# Fitting a minibinder to a DUF3368 protein

How does one small protein satisfy charged, oily and polar groups at once? This site, on a DUF3368 domain-containing protein from Methanosarcina barkeri, mixes lysine and arginine with helices bearing leucine and tyrosine, and with loops that offer backbone hydrogen bonds. A partner has to repay each polar group for the water it displaces while fitting the hydrophobic surface nearby.

The target sequence: MENVTTKILDNTFISACVIDINSKDLIKVCNKKYSLVASHVVYKESLDYSDKELMNKCYEKIIIVDMTNSEKYNELLEYLKNRFPNLHEGELSAFLVALLGYELKGKSYYYITDDQRMRISIQKIKQDKLFIQKLGAAISNFNYSGTIGIIKRLSMGKLLDTDDLKQIINDLENGSFYLSPALIEYLRNES

The starting 64-residue minibinder: MTKKEKVLNKLRKLKPGEETVFDGVDDEILDSIDSDKYDVEILALEKGPDGKLIDDAVIQARPR

Every structure here is computed, and every verdict on binding comes from those models, with nothing measured. Each design adds one mutation to the template, meaning the best design so far. Mutations are always in the binder.

## 1. A44S

A44, on the binder's second strand, rests against the target's G149 and R153. Does serine bring a gain, a loss or no change?

A large predicted loss. The model cannot place the binder reliably. Glycine has no side chain, so a partner can approach G149 closely, and even an added hydroxyl may be crowded or left without a hydrogen bond.

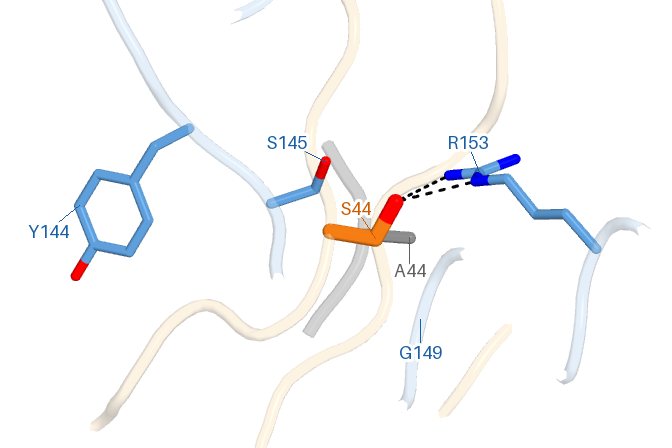
A44S near the target's Y144, S145, G149 and R153, with the old side chain gray, the new one orange and target residues blue. In every panel, a dashed line is a polar contact in that particular model; the text follows the consensus of the predictions, so the two can differ.

## 2. A57G

The binder's loop residue A57 only grazes the target's R153. Would the glycine variant bind more weakly than the template, or more strongly?

More weakly, the prediction says. G57 makes no lasting contact. The binder's L45 gains a backbone hydrogen bond to target Y144, but its L43 and A44 lose their packing on target L183 and G149, among other shifts. A more flexible loop may hold the neighboring strand less well.

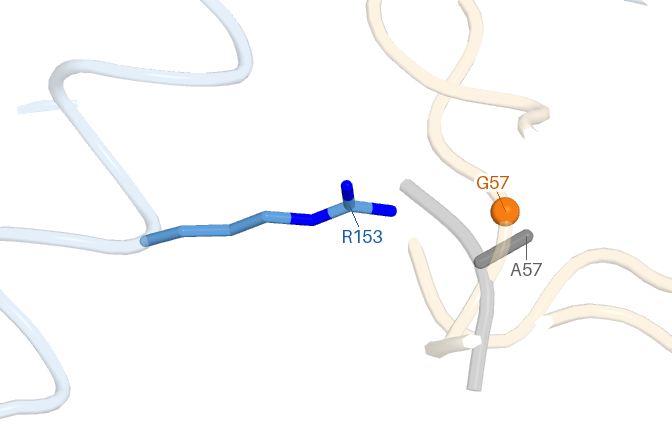
A57G beside the target's R153.

## 3. G51L

G51 lies in a binder loop and brushes the target's N141. What does leucine do to the strength of the complex?

It is predicted to weaken it greatly, leaving no trustworthy arrangement of the pair. So faint a contact does not explain this. The loop may need a backbone shape that glycine adopts easily and leucine resists.

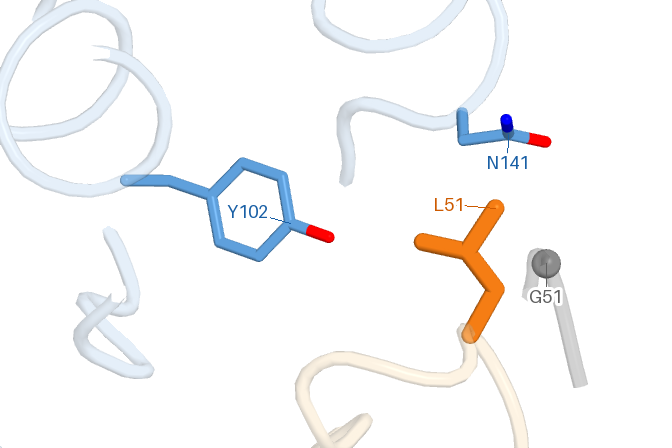
G51L with the target's Y102 and N141.

## 4. V21L

On the binder's first strand, V21 packs against A182, L183 and Y186 of a target helix. Does binding survive a switch to leucine intact?

No, modelled binding falls sharply, and the docking becomes uncertain. Both residues are hydrophobic, so shape is the likely issue. Valine branches close to the backbone and suits strands, while leucine reaches farther and may crowd the helix.

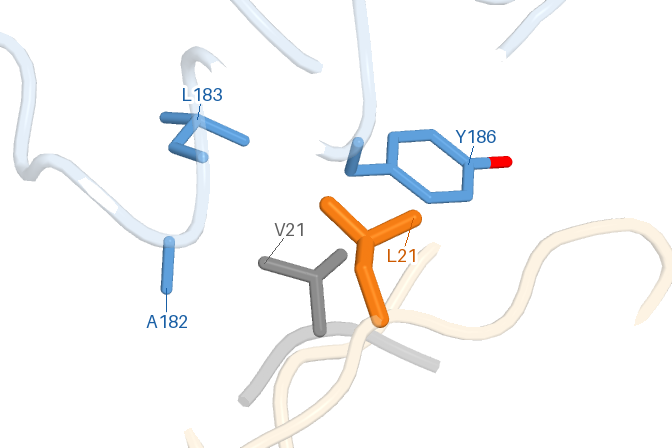
V21L facing the target's A182, L183 and Y186.

## 5. D56L

The binder's D56, in a loop, hydrogen-bonds through its backbone to the target's R153. Does leucine weaken binding?

Yes, severely in the prediction, which offers no dependable complex. Leucine has the same backbone atoms, so that contact alone is no explanation. The aspartate may help shape the loop or supply useful negative charge near the arginine.

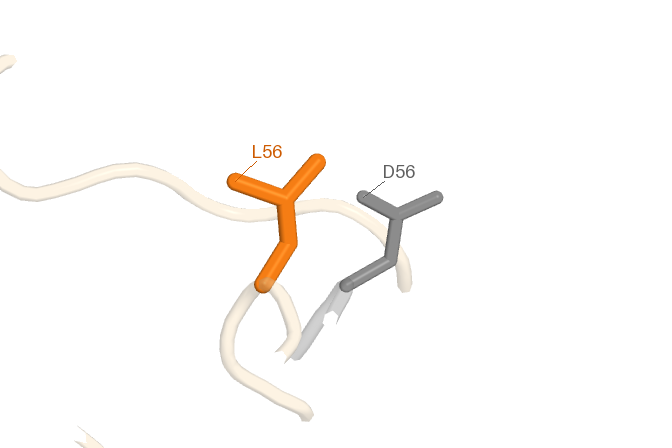
D56L, with no target residue close enough to be drawn.

## 6. K47P

The backbone of binder loop residue K47 forms a hydrogen bond with the target's Y110. Is proline a gain, a loss or neither?

A heavy computed loss, with the binder's position left unresolved. Proline removes the backbone NH and restricts the chain's angles, either of which could disturb a loop that binds through its main chain.

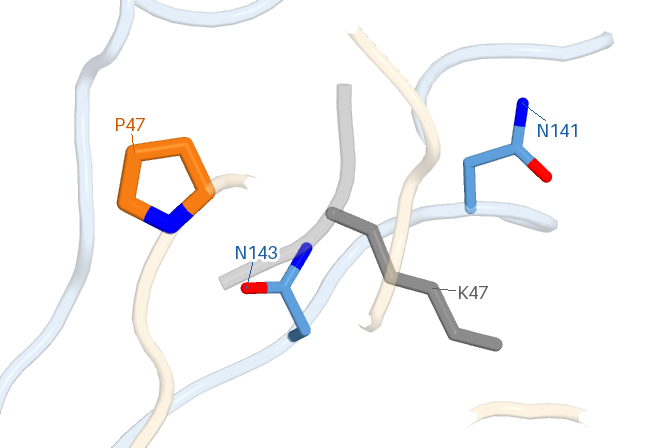
K47P laid onto the earlier design's pose, with the target's N141 and N143.

## 7. D23N

D23, in a binder loop, both packs against and hydrogen-bonds to the target's Y186. Would asparagine make binding weaker or stronger?

Much weaker, most likely, since no convincing complex emerges from the model. Asparagine keeps the size but drops the charge, and it is a poorer acceptor for a tyrosine hydroxyl. That may contribute, though the contacts hardly account for so large an effect.

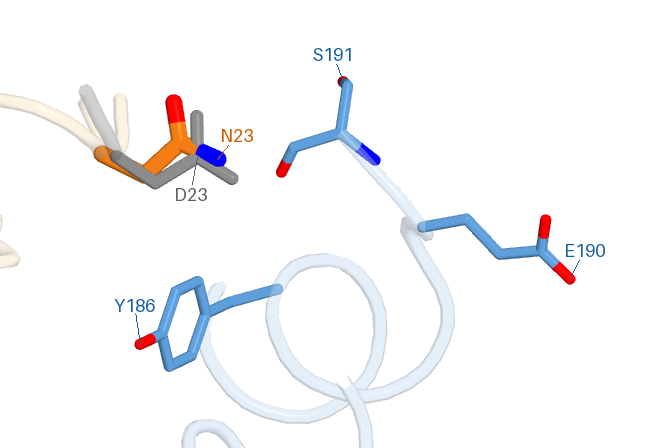
D23N near the target's Y186, E190 and S191.

## 8. A44N

The binder's A44 still presses its methyl group against target G149 and R153. What does asparagine do to the complex?

It weakens it drastically in the model, which finds no settled way to dock. Like serine, asparagine is larger and more polar than alanine, so crowding and the cost of burying a polar group are both plausible causes.

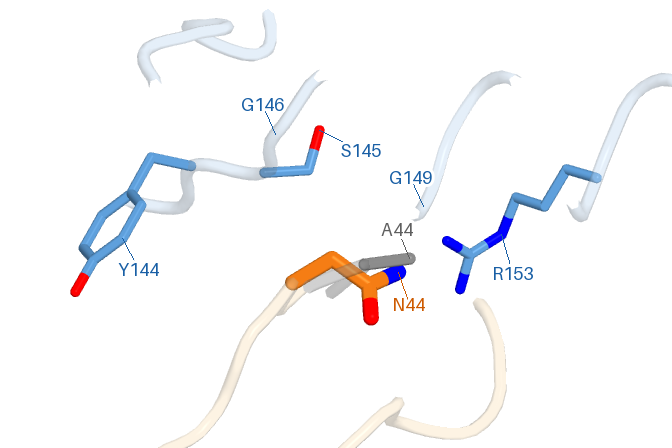
A44N among the target's Y144, S145, G146, G149 and R153.

## 9. E46R

From a binder loop, E46 forms salt bridges with the target's K7 and R153 and lies against its Y110. Does binding come through a change to arginine intact?

No, it is expected to weaken greatly, and the binding mode is no longer clear. A bulky positive side chain now stands where a negative one paired with lysine and arginine, probably turning attraction into repulsion.

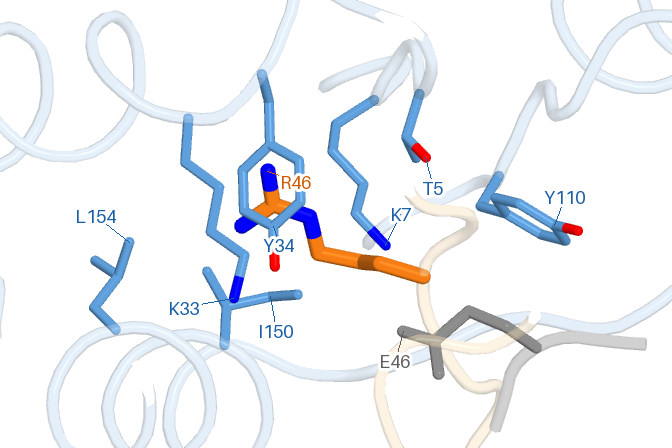
E46R laid onto the earlier design's pose, with the target's T5, K7, K33, Y34, Y110, I150 and L154.

## 10. L43W

L43, on the binder's second strand, makes a backbone-to-backbone hydrogen bond with target G146 and packs on target L183. Does tryptophan weaken binding?

Yes, by a wide predicted margin, and no reliable placement remains. The rigid double ring may be too big for this space, pushing the strand away from its backbone partner.

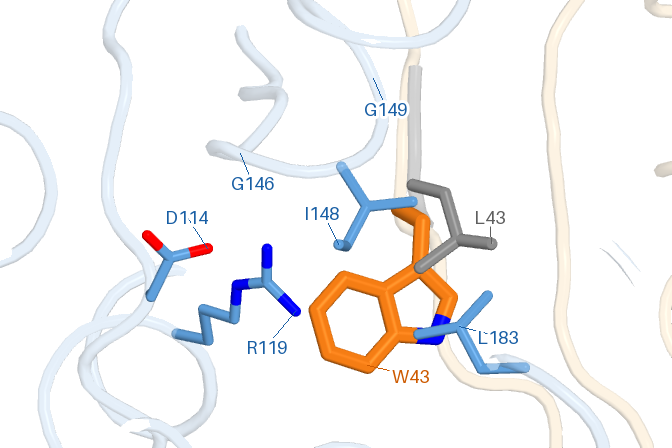
L43W among the target's D114, R119, G146, I148, G149 and L183.

## 11. Q60L

On the binder's third strand, Q60 hydrogen-bonds to the target's S180 and packs against its L183. Does leucine mean a gain, a loss or no change?

A predicted gain, and this design becomes the template. L60 gives up the hydrogen bond and keeps the contact with L183. Elsewhere, binder P49 meets target Y102, while binder E19 leaves target A182 and binder D23 loses its hydrogen bond to target Y186. Leucine probably covers the oily L183 better, and an exposed hydrogen bond may be worth little when water can replace it.

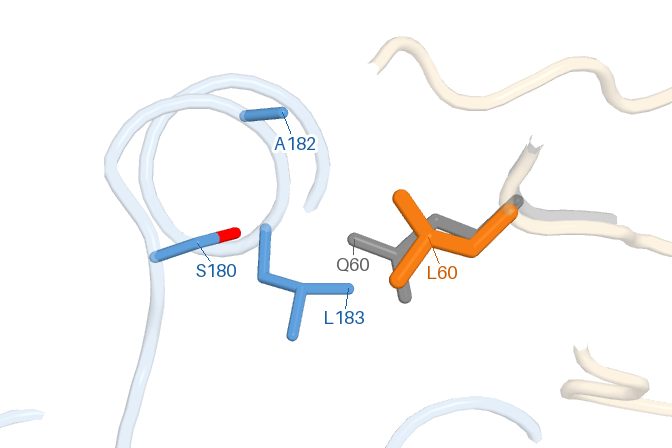
Q60L with the target's S180, A182 and L183.

## 12. E46Q

In the template, which now carries Q60L, E46 bridges to target K7 and R153, touches Y110 and hydrogen-bonds to S145. Would glutamine bind more weakly or more strongly?

Far more weakly, by prediction, with no credible docked structure. Glutamine has nearly the shape of glutamate and can still make hydrogen bonds. It shares with arginine the lack of a negative charge, which suggests that the salt bridges are what matter.

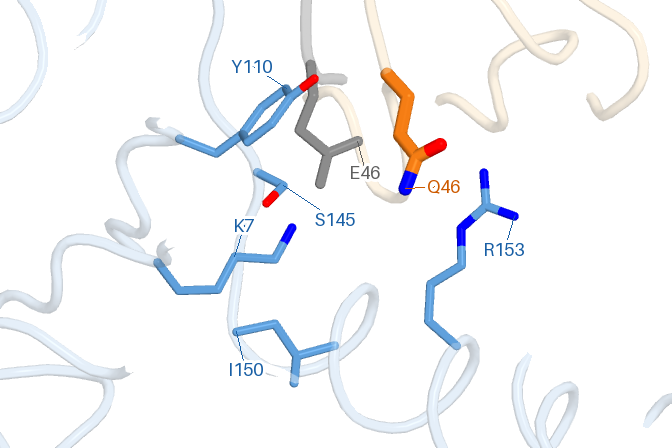
E46Q among the target's K7, Y110, S145, I150 and R153.

## 13. A44D

The template's A44 packs against target G149, with target R153 nearby. What does aspartate do to the strength of the complex?

It sharply weakens the modelled complex, whose geometry becomes doubtful. The nearby arginine evidently does not compensate. Serine, asparagine and aspartate all add both bulk and polarity, so this spot seems to suit a small nonpolar group, although these designs cannot separate the two effects.

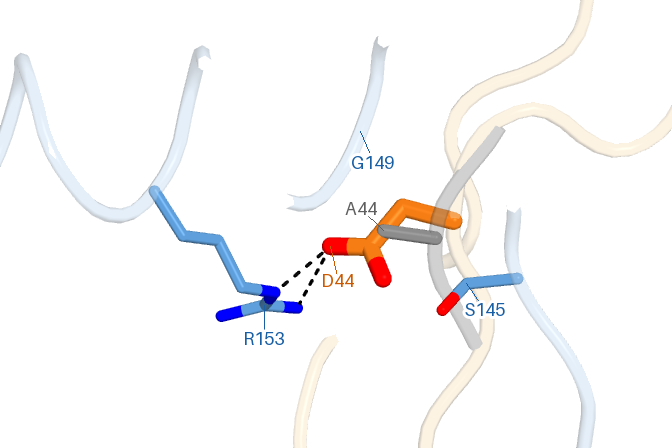
A44D near the target's S145, G149 and R153.

## 14. V58I

V58, on the binder's third strand, packs against the target's Y186. Does binding survive isoleucine intact?

Yes, and it is predicted to improve, so V58I joins Q60L in the template. I58 keeps Y186 and also reaches target K152. Binder D23 regains its hydrogen bond to Y186 and now touches target M156. Isoleucine retains valine's strand-friendly branching, and its extra carbon probably fills spare room beside the lysine.

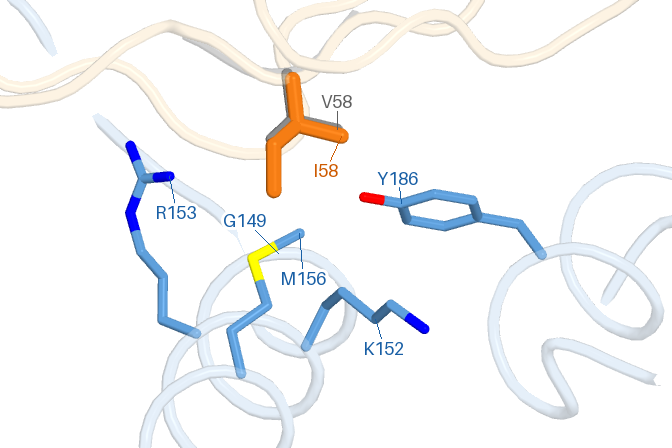
V58I with the target's G149, K152, R153, M156 and Y186.

## 15. L45N

The binder's loop residue L45 lies against target N143, and its backbone hydrogen-bonds to target S145. Does asparagine weaken binding?

Yes, the model says it does. N45 keeps both contacts, and it and binder E46 gain backbone hydrogen bonds to target Y144. However, binder K47 and D56 lose their backbone bonds to target N143 and R153. The loop seems to shift, and the new polar contacts may not repay that rearrangement or the loss of leucine's hydrophobic surface.

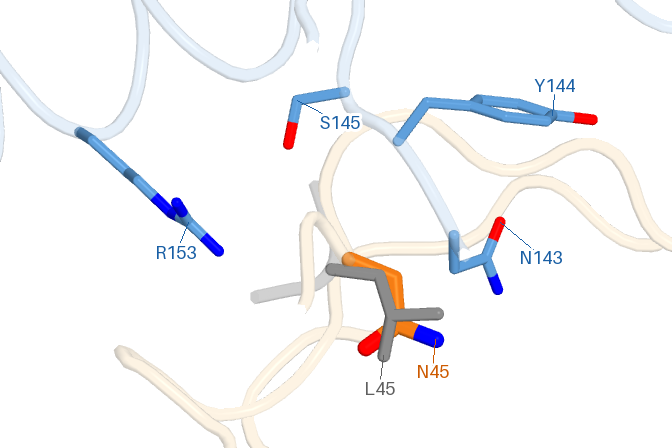
L45N beside the target's N143, Y144, S145 and R153.

## 16. D50E

D50, in a binder loop, has only a glancing contact with the target's N141. Is glutamate a gain, a loss or no change?

Essentially no change is predicted, and the template keeps D50. E50 skims N141 just as lightly. The charge is the same, and the added length probably extends into water.

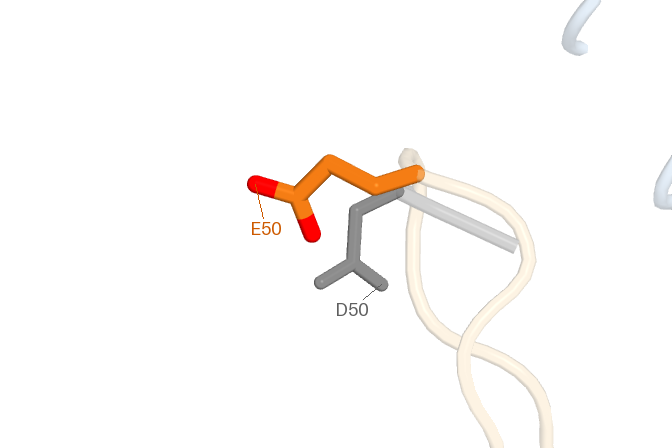
D50E, with no target residue near enough to be shown.

## 17. I42V

I42, on the binder's second strand, packs against target Y144 and hydrogen-bonds through its backbone to target R119. Would valine bind more weakly or more strongly?

Probably neither. The prediction is roughly equal, so I42 stays. V42 keeps both contacts, although binder K47 loses its backbone bond to target N143. Isoleucine's extra carbon appears to add little here.

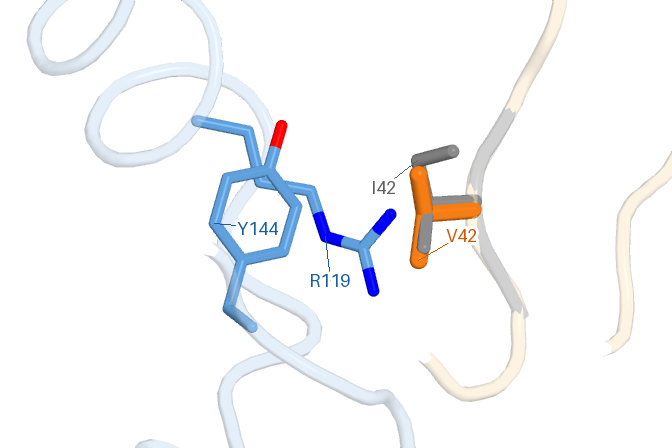
I42V with the target's R119 and Y144.

## What this target asks of a binder

The best design carries Q60L and V58I. It is predicted to bind far better than the starting design, with a confidently modelled interface.

Its sequence: MTKKEKVLNKLRKLKPGEETVFDGVDDEILDSIDSDKYDVEILALEKGPDGKLIDDAIILARPR

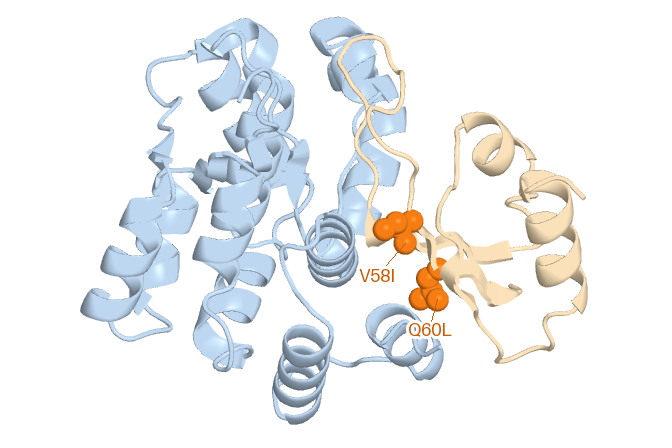
The final complex, with the target pale blue, the binder pale orange and the side chains that differ from the start as orange spheres.

The predictions favor a close fit along binder positions 42 to 47, where the backbone bonds to the target's R119, G146, S145 and N143. Isoleucine or valine serves at 42, leucine is preferred at 43 and 45, and alanine suits 44, opposite target G149. Position 46 calls for a negative charge between target K7 and R153, and binder D55 also pairs with that arginine.

Across the target's helices, the models favor carefully sized hydrophobic side chains: valine at 21 against Y186, isoleucine at 58 against K152 and Y186, and leucine at 60 against L183. They also prefer to keep the binder's D23, G51, D56 and A57, even where side-chain contact is slight.

The changes they disfavor are added bulk at 21 or 43, larger polar groups at 44, asparagine at 45, loss of the charge at 46 and proline at 47.